Side-chain recognition between a nanobody and an HCP-like protein

The target is an HCP-like protein from Diversispora epigaea, possibly a single domain of it: MENKNKTINIEEEEFSEGGSSDGQYNLGCCYENGLGTTKDEGKAFQWYLKSAEGGNLKGQFKLGTFYFSGIGIIKDEEKAIQYYMKSAEGGHLNGQFFLGCCYHYGIGTIENEEKAFQWYLKSAEGGSQLG

The starting binder is a 123-residue nanobody: QVQLVESGGGLVQAGGSLRLSCAASESISSFNAMGWFRQAPGPEREFVATIRIANGNTYYRNSVKGRFTISRDNAKNTVYLQMNNMKPEDTAVYYCAAGNTNYLIVPGEFDYWGQGTQVTVSS

Predicted complex (target, then binder):
Amino acid sequence: MENKNKTINIEEEEFSEGGSSDGQYNLGCCYENGLGTTKDEGKAFQWYLKSAEGGNLKGQFKLGTFYFSGIGIIKDEEKAIQYYMKSAEGGHLNGQFFLGCCYHYGIGTIENEEKAFQWYLKSAEGGSQLG
Amino acid sequence: QVQLVESGGGLVQAGGSLRLSCAASESISSFNAMGWFRQAPGPEREFVATIRIANGNTYYRNSVKGRFTISRDNAKNTVYLQMNNMKPEDTAVYYCAAGNTNYLIVPGEFDYWGQGTQVTVSS
Repeated sequence: MENKNKTINIEEEEFSEGGSSDGQYNLGCCYENGLGTTKDEGKAFQWYLKSAEGGNLKGQFKLGTFYFSGIGIIKDEEKAIQYYMKSAEGGHLNGQFFLGCCYHYGIGTIENEEKAFQWYLKSAEGGSQLG
Repeated sequence: QVQLVESGGGLVQAGGSLRLSCAASESISSFNAMGWFRQAPGPEREFVATIRIANGNTYYRNSVKGRFTISRDNAKNTVYLQMNNMKPEDTAVYYCAAGNTNYLIVPGEFDYWGQGTQVTVSS
């Protein structure tokens, strides 16, 4: 999809509901990194949100990170772990690693070394580069 | 070259307090994240506390919430870790780290590291 405007009004974009979640993820990356547009963390968050709601595992992982770090949104550890969990359960390796971290350090959840180990193991067996 | 220099470690009795300082050789505004990791006897440095420099948001492992406070002084290019009500489990080498990462709890995402300062909590 061609973006003819440096700023995209997400509430007005009909293709966001009928567009691919991969395309929505890619737009998030463009706004996050200023690729072909001015860097805009708030818009990056909105596009990652649409991608994540469309089931894109990378979008779910990015949304978890944005909620955890307060990028483009007020930080929220409970929502961060929820999105990391969605990404992890779908098989995203870095989502699995970060879900392991959430259990390991008690981020948005009660510390649980057994769950942390199991998620770290799944991530490591799949070759996560973060962990 | 970025250098990070920790100070303030030492021996403390359980229940006591220490304050760690990490002085950066450059403006800390050049990083989006700084923080503290620790290594007890064992294989890996573990997340303790980090701060996102731009917005001041702080992040803590749960076992130190309410006892440890990370803060910064931009004018001194320094990040602090105030450690209160210390427990023997807090015994470790504490490392200051800085980087341009959104993954604030992953040691491998931080590009710059101090040499570490020993903190020992006697029971």

The site is largely helical. Target Phe61, Phe68, Phe97 and Phe98 offer an aromatic surface to the binder's CDR3, while CDR2 lies by target Ser69, Ile71 and Lys75, and the framework meets target His104, Tyr105 and Glu77. Numbering runs sequentially along each chain, with no antibody scheme. All structures and effects are computed, and none has been confirmed by experiment. Each step mutates the parent, the best binder up to that point.

The first step is Arg52Thr/Asn55Ser in CDR2. Arg52 forms a salt bridge with target Glu41 and rests against Ile71, while Asn55 grazes target Ser69 and Gly70. The pair is predicted to weaken binding greatly, and the parent stays. No reliable pose emerges. A short, neutral threonine cannot form the salt bridge, which is a plausible cause.

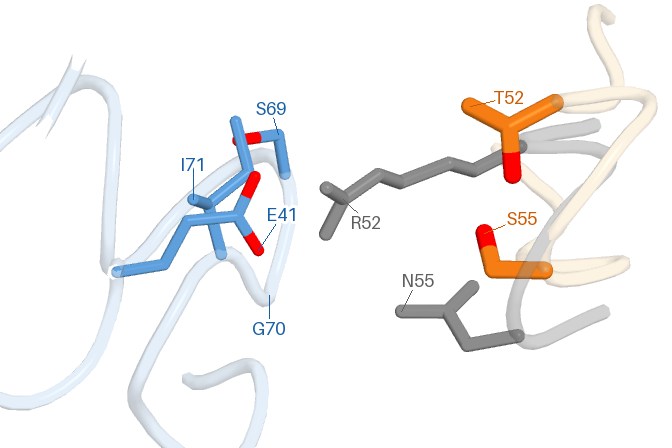
Arg52Thr/Asn55Ser near target Glu41, Ser69, Gly70 and Ile71, with old side chains gray, new ones orange and target residues blue. Here and below, any dashes link polar atoms that lie close in one sampled model; the discussion ignores those that don't recur across predictions.

Asn57Gly/Tyr103Phe alters a residue that brushes target Ser69 and Gly70 and a CDR3 ring that lies against target Phe61, Thr65 and Phe98. Predicted affinity falls steeply and the complex becomes uncertain. The missing hydroxyl or the added flexibility of glycine could be responsible.

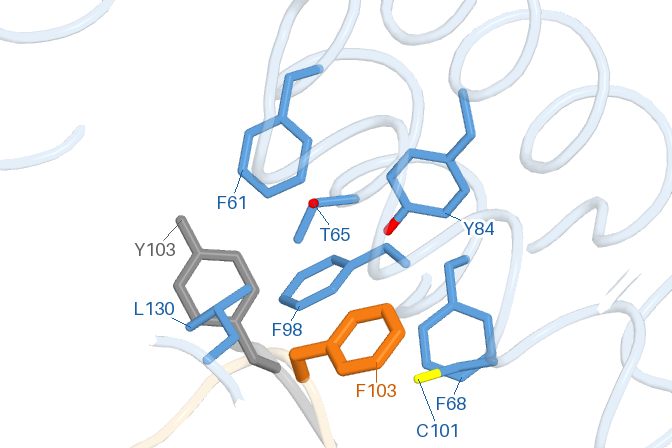
Tyr103Phe among target residues including Phe61, Thr65 and Phe98.

Tyr103Arg/Val106Thr replaces the same ring along with a valine that touches target Phe97 and Phe98. The predicted effect is strongly negative, with no dependable pose. Both mutations bring polar groups to an aromatic surface, where shedding water is probably poorly repaid.

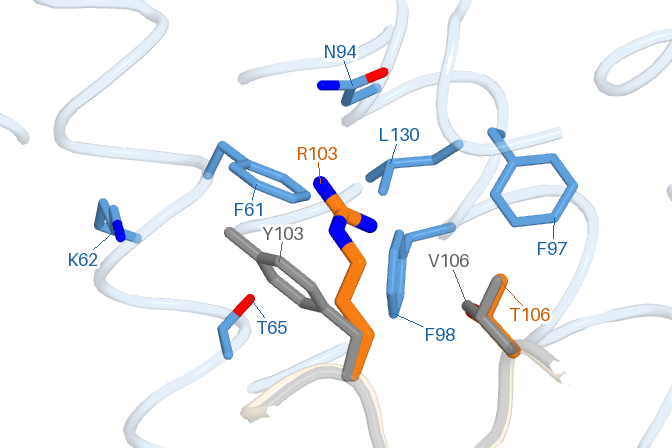
Tyr103Arg/Val106Thr, laid onto the parent's pose, near target Phe61, Thr65, Phe97 and Phe98.

In Tyr59Val/Val106Phe, the same valine changes together with a CDR2 tyrosine that contacts target Phe68, Ser69 and Lys75 and hydrogen-bonds to the Ser69 backbone. Binding is predicted to be much weaker, and the binder cannot be placed with confidence. Phenylalanine may be too large for position 106, and valine offers no polar group at 59.

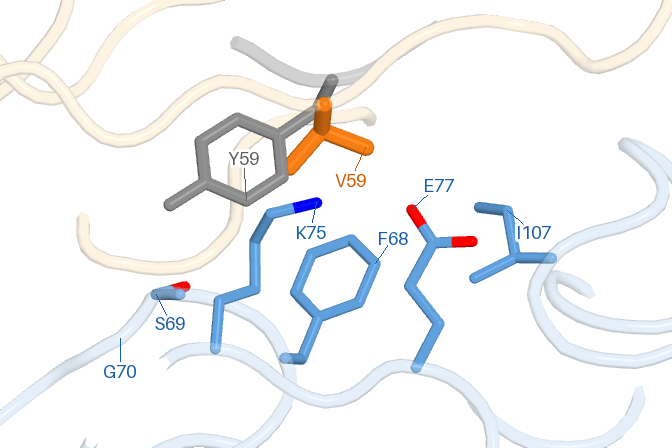
Tyr59Val beside target Phe68, Ser69 and Lys75.

Arg52Thr/Tyr59Trp removes the partner of target Glu41 and enlarges the ring beside target Phe68. Predicted affinity drops sharply, again without a trustworthy pose. Arg52Thr is common to this step and the first, which casts suspicion on it without clearing the tryptophan.

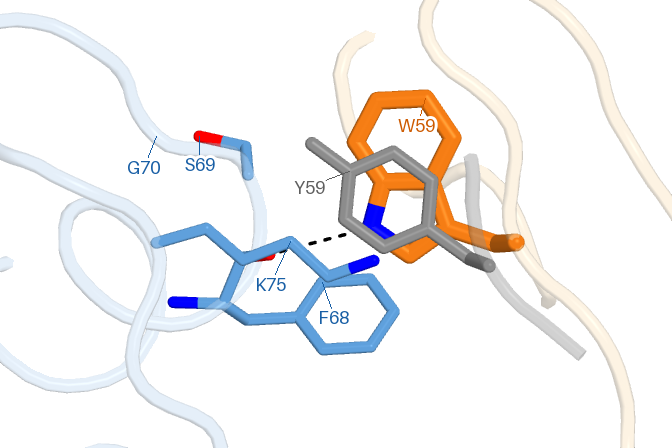
Tyr59Trp beside target Phe68, Ser69 and Lys75.

The next step is Thr58Tyr/Val106Met. Thr58 hydrogen-bonds to target Lys75 through its backbone, and Val106 sits on target Phe97 and Phe98. A large negative effect is predicted, and the pose is unresolved. Methionine is still nonpolar, so any fault at 106 is more likely one of shape.

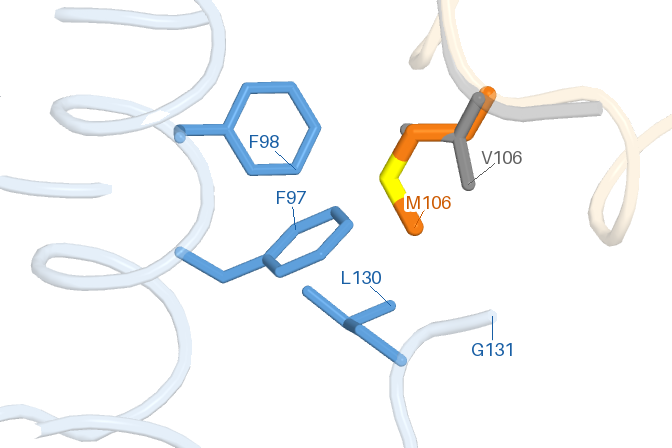
Val106Met near target Phe97 and Phe98.

Arg52Asn/Tyr59Asp puts small polar residues in place of the arginine at target Glu41 and the tyrosine at target Phe68. This is predicted to weaken binding, though less severely, and the starting design remains the parent. No credible pose is found. The mutations remove a positive charge and add a negative one, which may be unfavorable near Glu41.

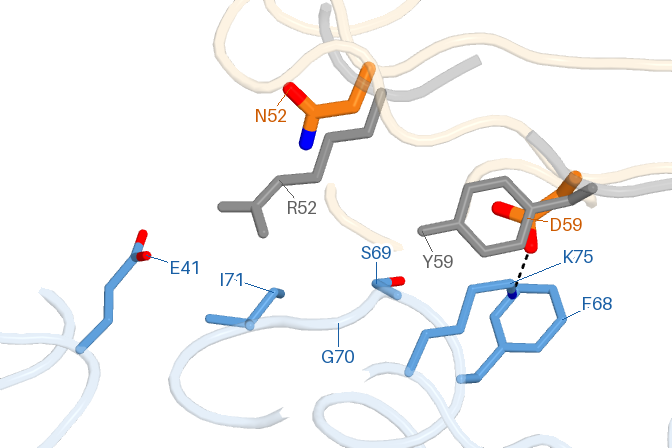
Arg52Asn/Tyr59Asp near target Glu41, Phe68, Ser69 and Lys75.

Gly56Asp/Tyr59Gln combines the same tyrosine with a CDR2 glycine that has no steady target contact. Predicted affinity rises, and this variant becomes the parent. Gln59 retains only the contact with target Phe68, Asp56 makes no lasting contact, and binder Asn57 gains a hydrogen bond to the target Ser69 backbone. The ring at 59 is thus dispensable here. The loop may settle better without it, although either mutation could account for the gain.

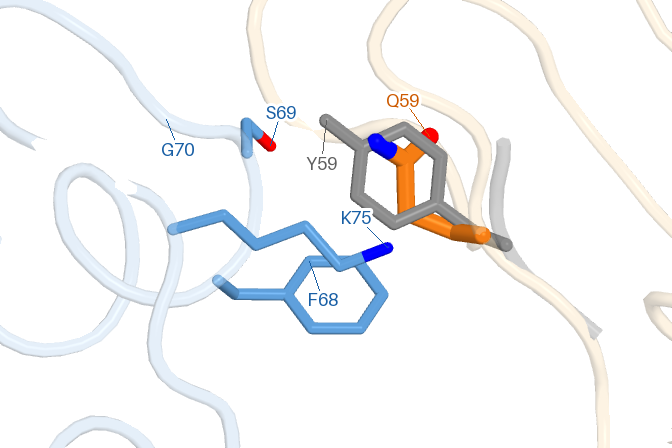
Tyr59Gln beside target Phe68, Ser69, Gly70 and Lys75.

In Ile53Trp/Ile105Leu, Ile53 of CDR2 has no stable contact, whereas Ile105 of CDR3 lies against target Phe68, Phe98, Cys101 and Ile107. The predicted effect is positive, and both mutations are carried forward. Trp53 likewise lacks a steady partner, and Leu105 touches only Phe68. Elsewhere, binder Arg52 reaches target Ser69, Asn57 bonds to the target Gly70 backbone, and framework Arg61 forms a salt bridge with target Glu111. The benefit seems indirect, perhaps a small shift in how the binder sits.

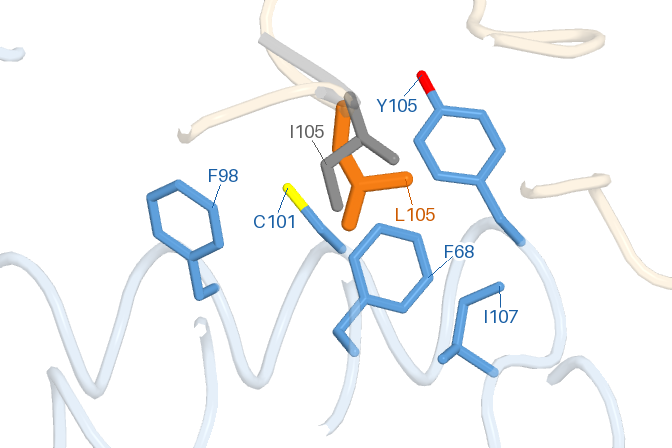
Ile105Leu among target Phe68, Phe98, Cys101, Tyr105 and Ile107.

Tyr103Phe/Val106Tyr returns to the residues on target Phe61, Thr65, Phe97 and Phe98. In this parent, Tyr103 also hydrogen-bonds to target Lys62. The pair is predicted to weaken binding drastically, leaving no reliable pose. Phenylalanine has no hydroxyl to offer the lysine, and a ring at 106 may crowd the surface.

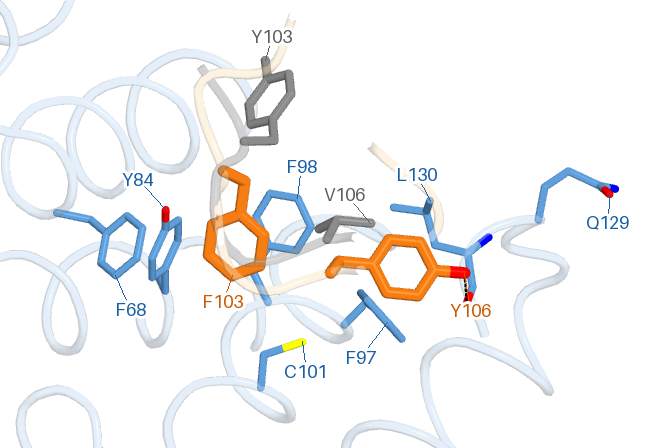
Tyr103Phe/Val106Tyr near target residues including Phe68, Phe97 and Phe98.

Arg52Ile/Asn57Lys changes the arginine that meets target Glu41, Ser69 and Ile71 and the asparagine bonded to the backbone of target Ser69 and Gly70. Predicted affinity falls far below the parent's, and the pose is uncertain. Isoleucine cannot pair with glutamate, while lysine is probably a poor substitute for a short amide, especially near target Lys75.

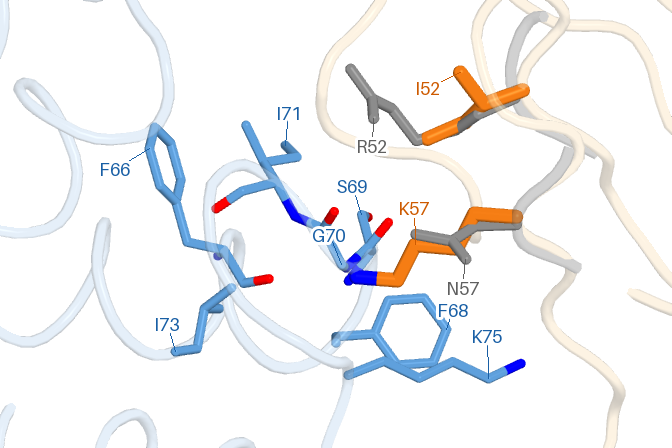
Arg52Ile/Asn57Lys, laid onto the parent's pose, near target Ser69, Gly70, Ile71 and Lys75.

Leu105His/Val106Ile alters the neighbors that touch target Phe68 and target Phe97 and Phe98, respectively. The predicted effect is strongly negative. Yet His105 reaches target Phe68, Phe98, Cys101, Tyr105 and Ile107, and Ile106 keeps both of the valine's partners. The contacts do not explain the loss, which may reflect a buried polar imidazole or a tight fit at 106.

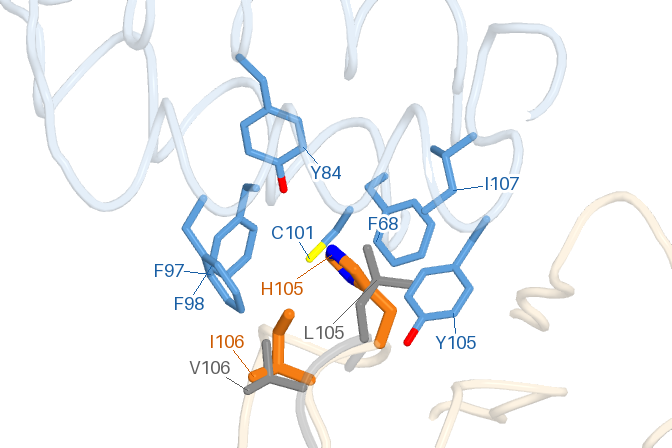
Leu105His/Val106Ile near target Phe68, Phe97, Phe98, Cys101 and Ile107.

Asn102Ile/Tyr103Phe changes the tyrosine bonded to target Lys62 and a CDR3 asparagine that hydrogen-bonds to target Glu32, touches Ile71 and makes a backbone bond to Ser69. Much weaker binding is predicted. Ile102 keeps the latter two contacts and adds target Thr65, and Phe103 packs as the tyrosine did. The bonds to Glu32 and Lys62 are gone, however, as is framework Glu46's contact with target His104. Nonpolar packing apparently does not make up for them.

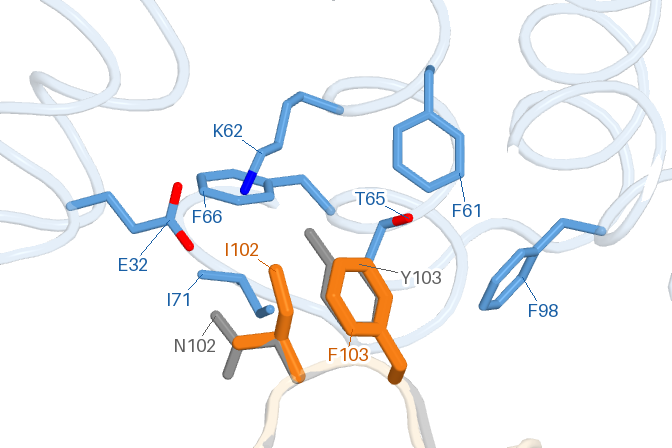
Asn102Ile/Tyr103Phe near target Glu32, Phe61, Lys62, Thr65 and Ile71.

Arg52Lys/Leu104Asn pairs the partner of target Glu41 with a CDR3 leucine that only skims target Phe68 and Ser69. Predicted affinity falls heavily, and no convincing pose remains. Lysine preserves the charge, so the reach and forked geometry of arginine may matter, unless the polar residue at 104 is to blame.

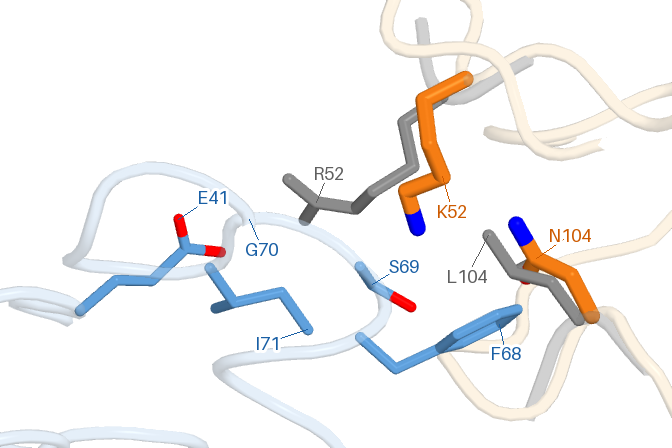
Arg52Lys/Leu104Asn near target Glu41, Phe68, Ser69 and Ile71.

In Gln59Ser/Gly108Glu, the glutamine rests on target Phe68 and the CDR3 glycine has no regular contact. The pair is predicted to strengthen binding and becomes the parent. Ser59 still touches Phe68 and adds a hydrogen bond to target Lys75. Binder Asn57 now lies against that lysine, while Thr58 loses its backbone bond to it. A small hydroxyl residue may accommodate the lysine well, but Glu108 could contribute despite having no steady contact.

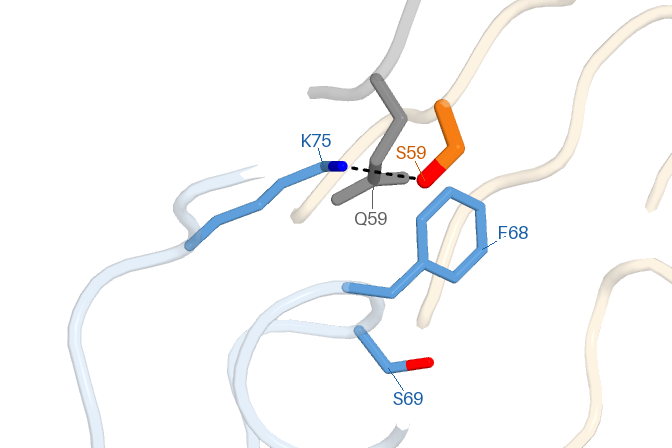
Gln59Ser beside target Phe68, Ser69 and Lys75.

Asn102Trp/Leu105Met enlarges the residue bonded to target Glu32 and lengthens the one on target Phe68. The predicted effect is negative, so the parent is retained. Trp102 preserves the asparagine's contacts, Met105 spreads onto target Phe98, Cys101, Tyr105 and Ile107, and binder Arg52 gains a bond to the target Gly70 backbone. These contacts give no reason for the decline, though strain from the larger side chains is possible.

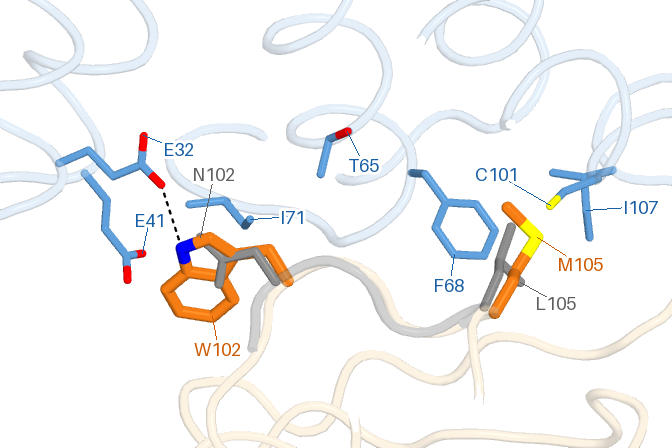
Asn102Trp/Leu105Met near target Glu32, Phe68, Ile71, Cys101 and Ile107.

Asn55Asp/Leu104Val changes an asparagine that now has no steady contact and the leucine at the edge of target Phe68 and Ser69. Predicted affinity is essentially unchanged, and the parent stays. Asp55 grazes target Gly70, and Val104 touches as lightly as the leucine. Binder Leu105 gains target Phe98, while Asn102 loses its backbone bond to target Ser69. Both mutated positions appear peripheral enough to tolerate these modest changes.

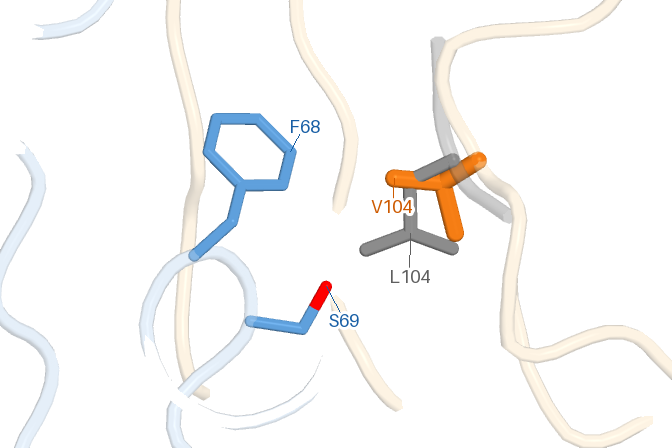
Leu104Val beside target Phe68 and Ser69.

The best design carries Ile53Trp/Gly56Asp/Tyr59Ser/Ile105Leu/Gly108Glu. It has a confidently modelled interface and is predicted to bind far more strongly than the starting design: QVQLVESGGGLVQAGGSLRLSCAASESISSFNAMGWFRQAPGPEREFVATIRWANDNTSYRNSVKGRFTISRDNAKNTVYLQMNNMKPEDTAVYYCAAGNTNYLLVPEEFDYWGQGTQVTVSS

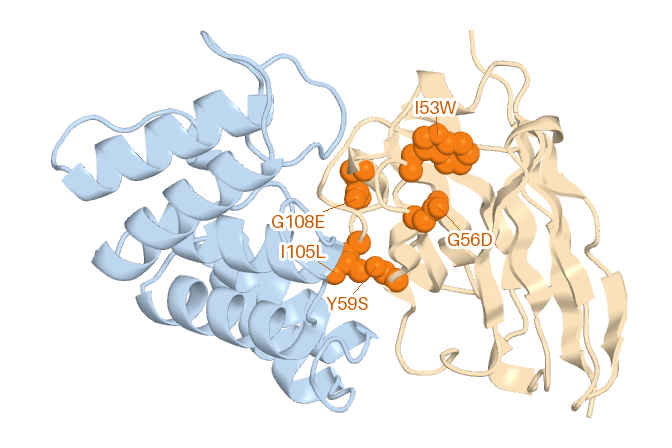
The final complex, with the target pale blue, the binder pale orange and side chains that differ from the start as orange spheres.

The predictions favor a binder that combines aromatic packing with specific polar partners. In CDR3, this means Tyr103 against target Phe61, Thr65 and Phe98 with its hydroxyl available to Lys62, a compact Val106 on target Phe98, Leu105 on target Phe68, and Asn102 bonded to target Glu32. In CDR2, it means Arg52 paired with target Glu41, Asn57 on the backbone of target Ser69 and Gly70, and a neutral polar residue at 59, with serine able to bond to target Lys75. The framework contacts of Glu46, Phe47, Arg61 and Asn62 around target Tyr105, and the salt bridge from Lys65 to target Glu77, persist but are untested.

The predictions disfavor replacing Arg52, even with lysine, removing the hydroxyl of Tyr103, and making position 106 larger or more polar. Wider contact from histidine or methionine at 105 brings no predicted benefit in the variants tried. Since every step changes two residues, these preferences are inferences from recurring patterns, and the separate roles of Trp53, Asp56 and Glu108 remain unknown.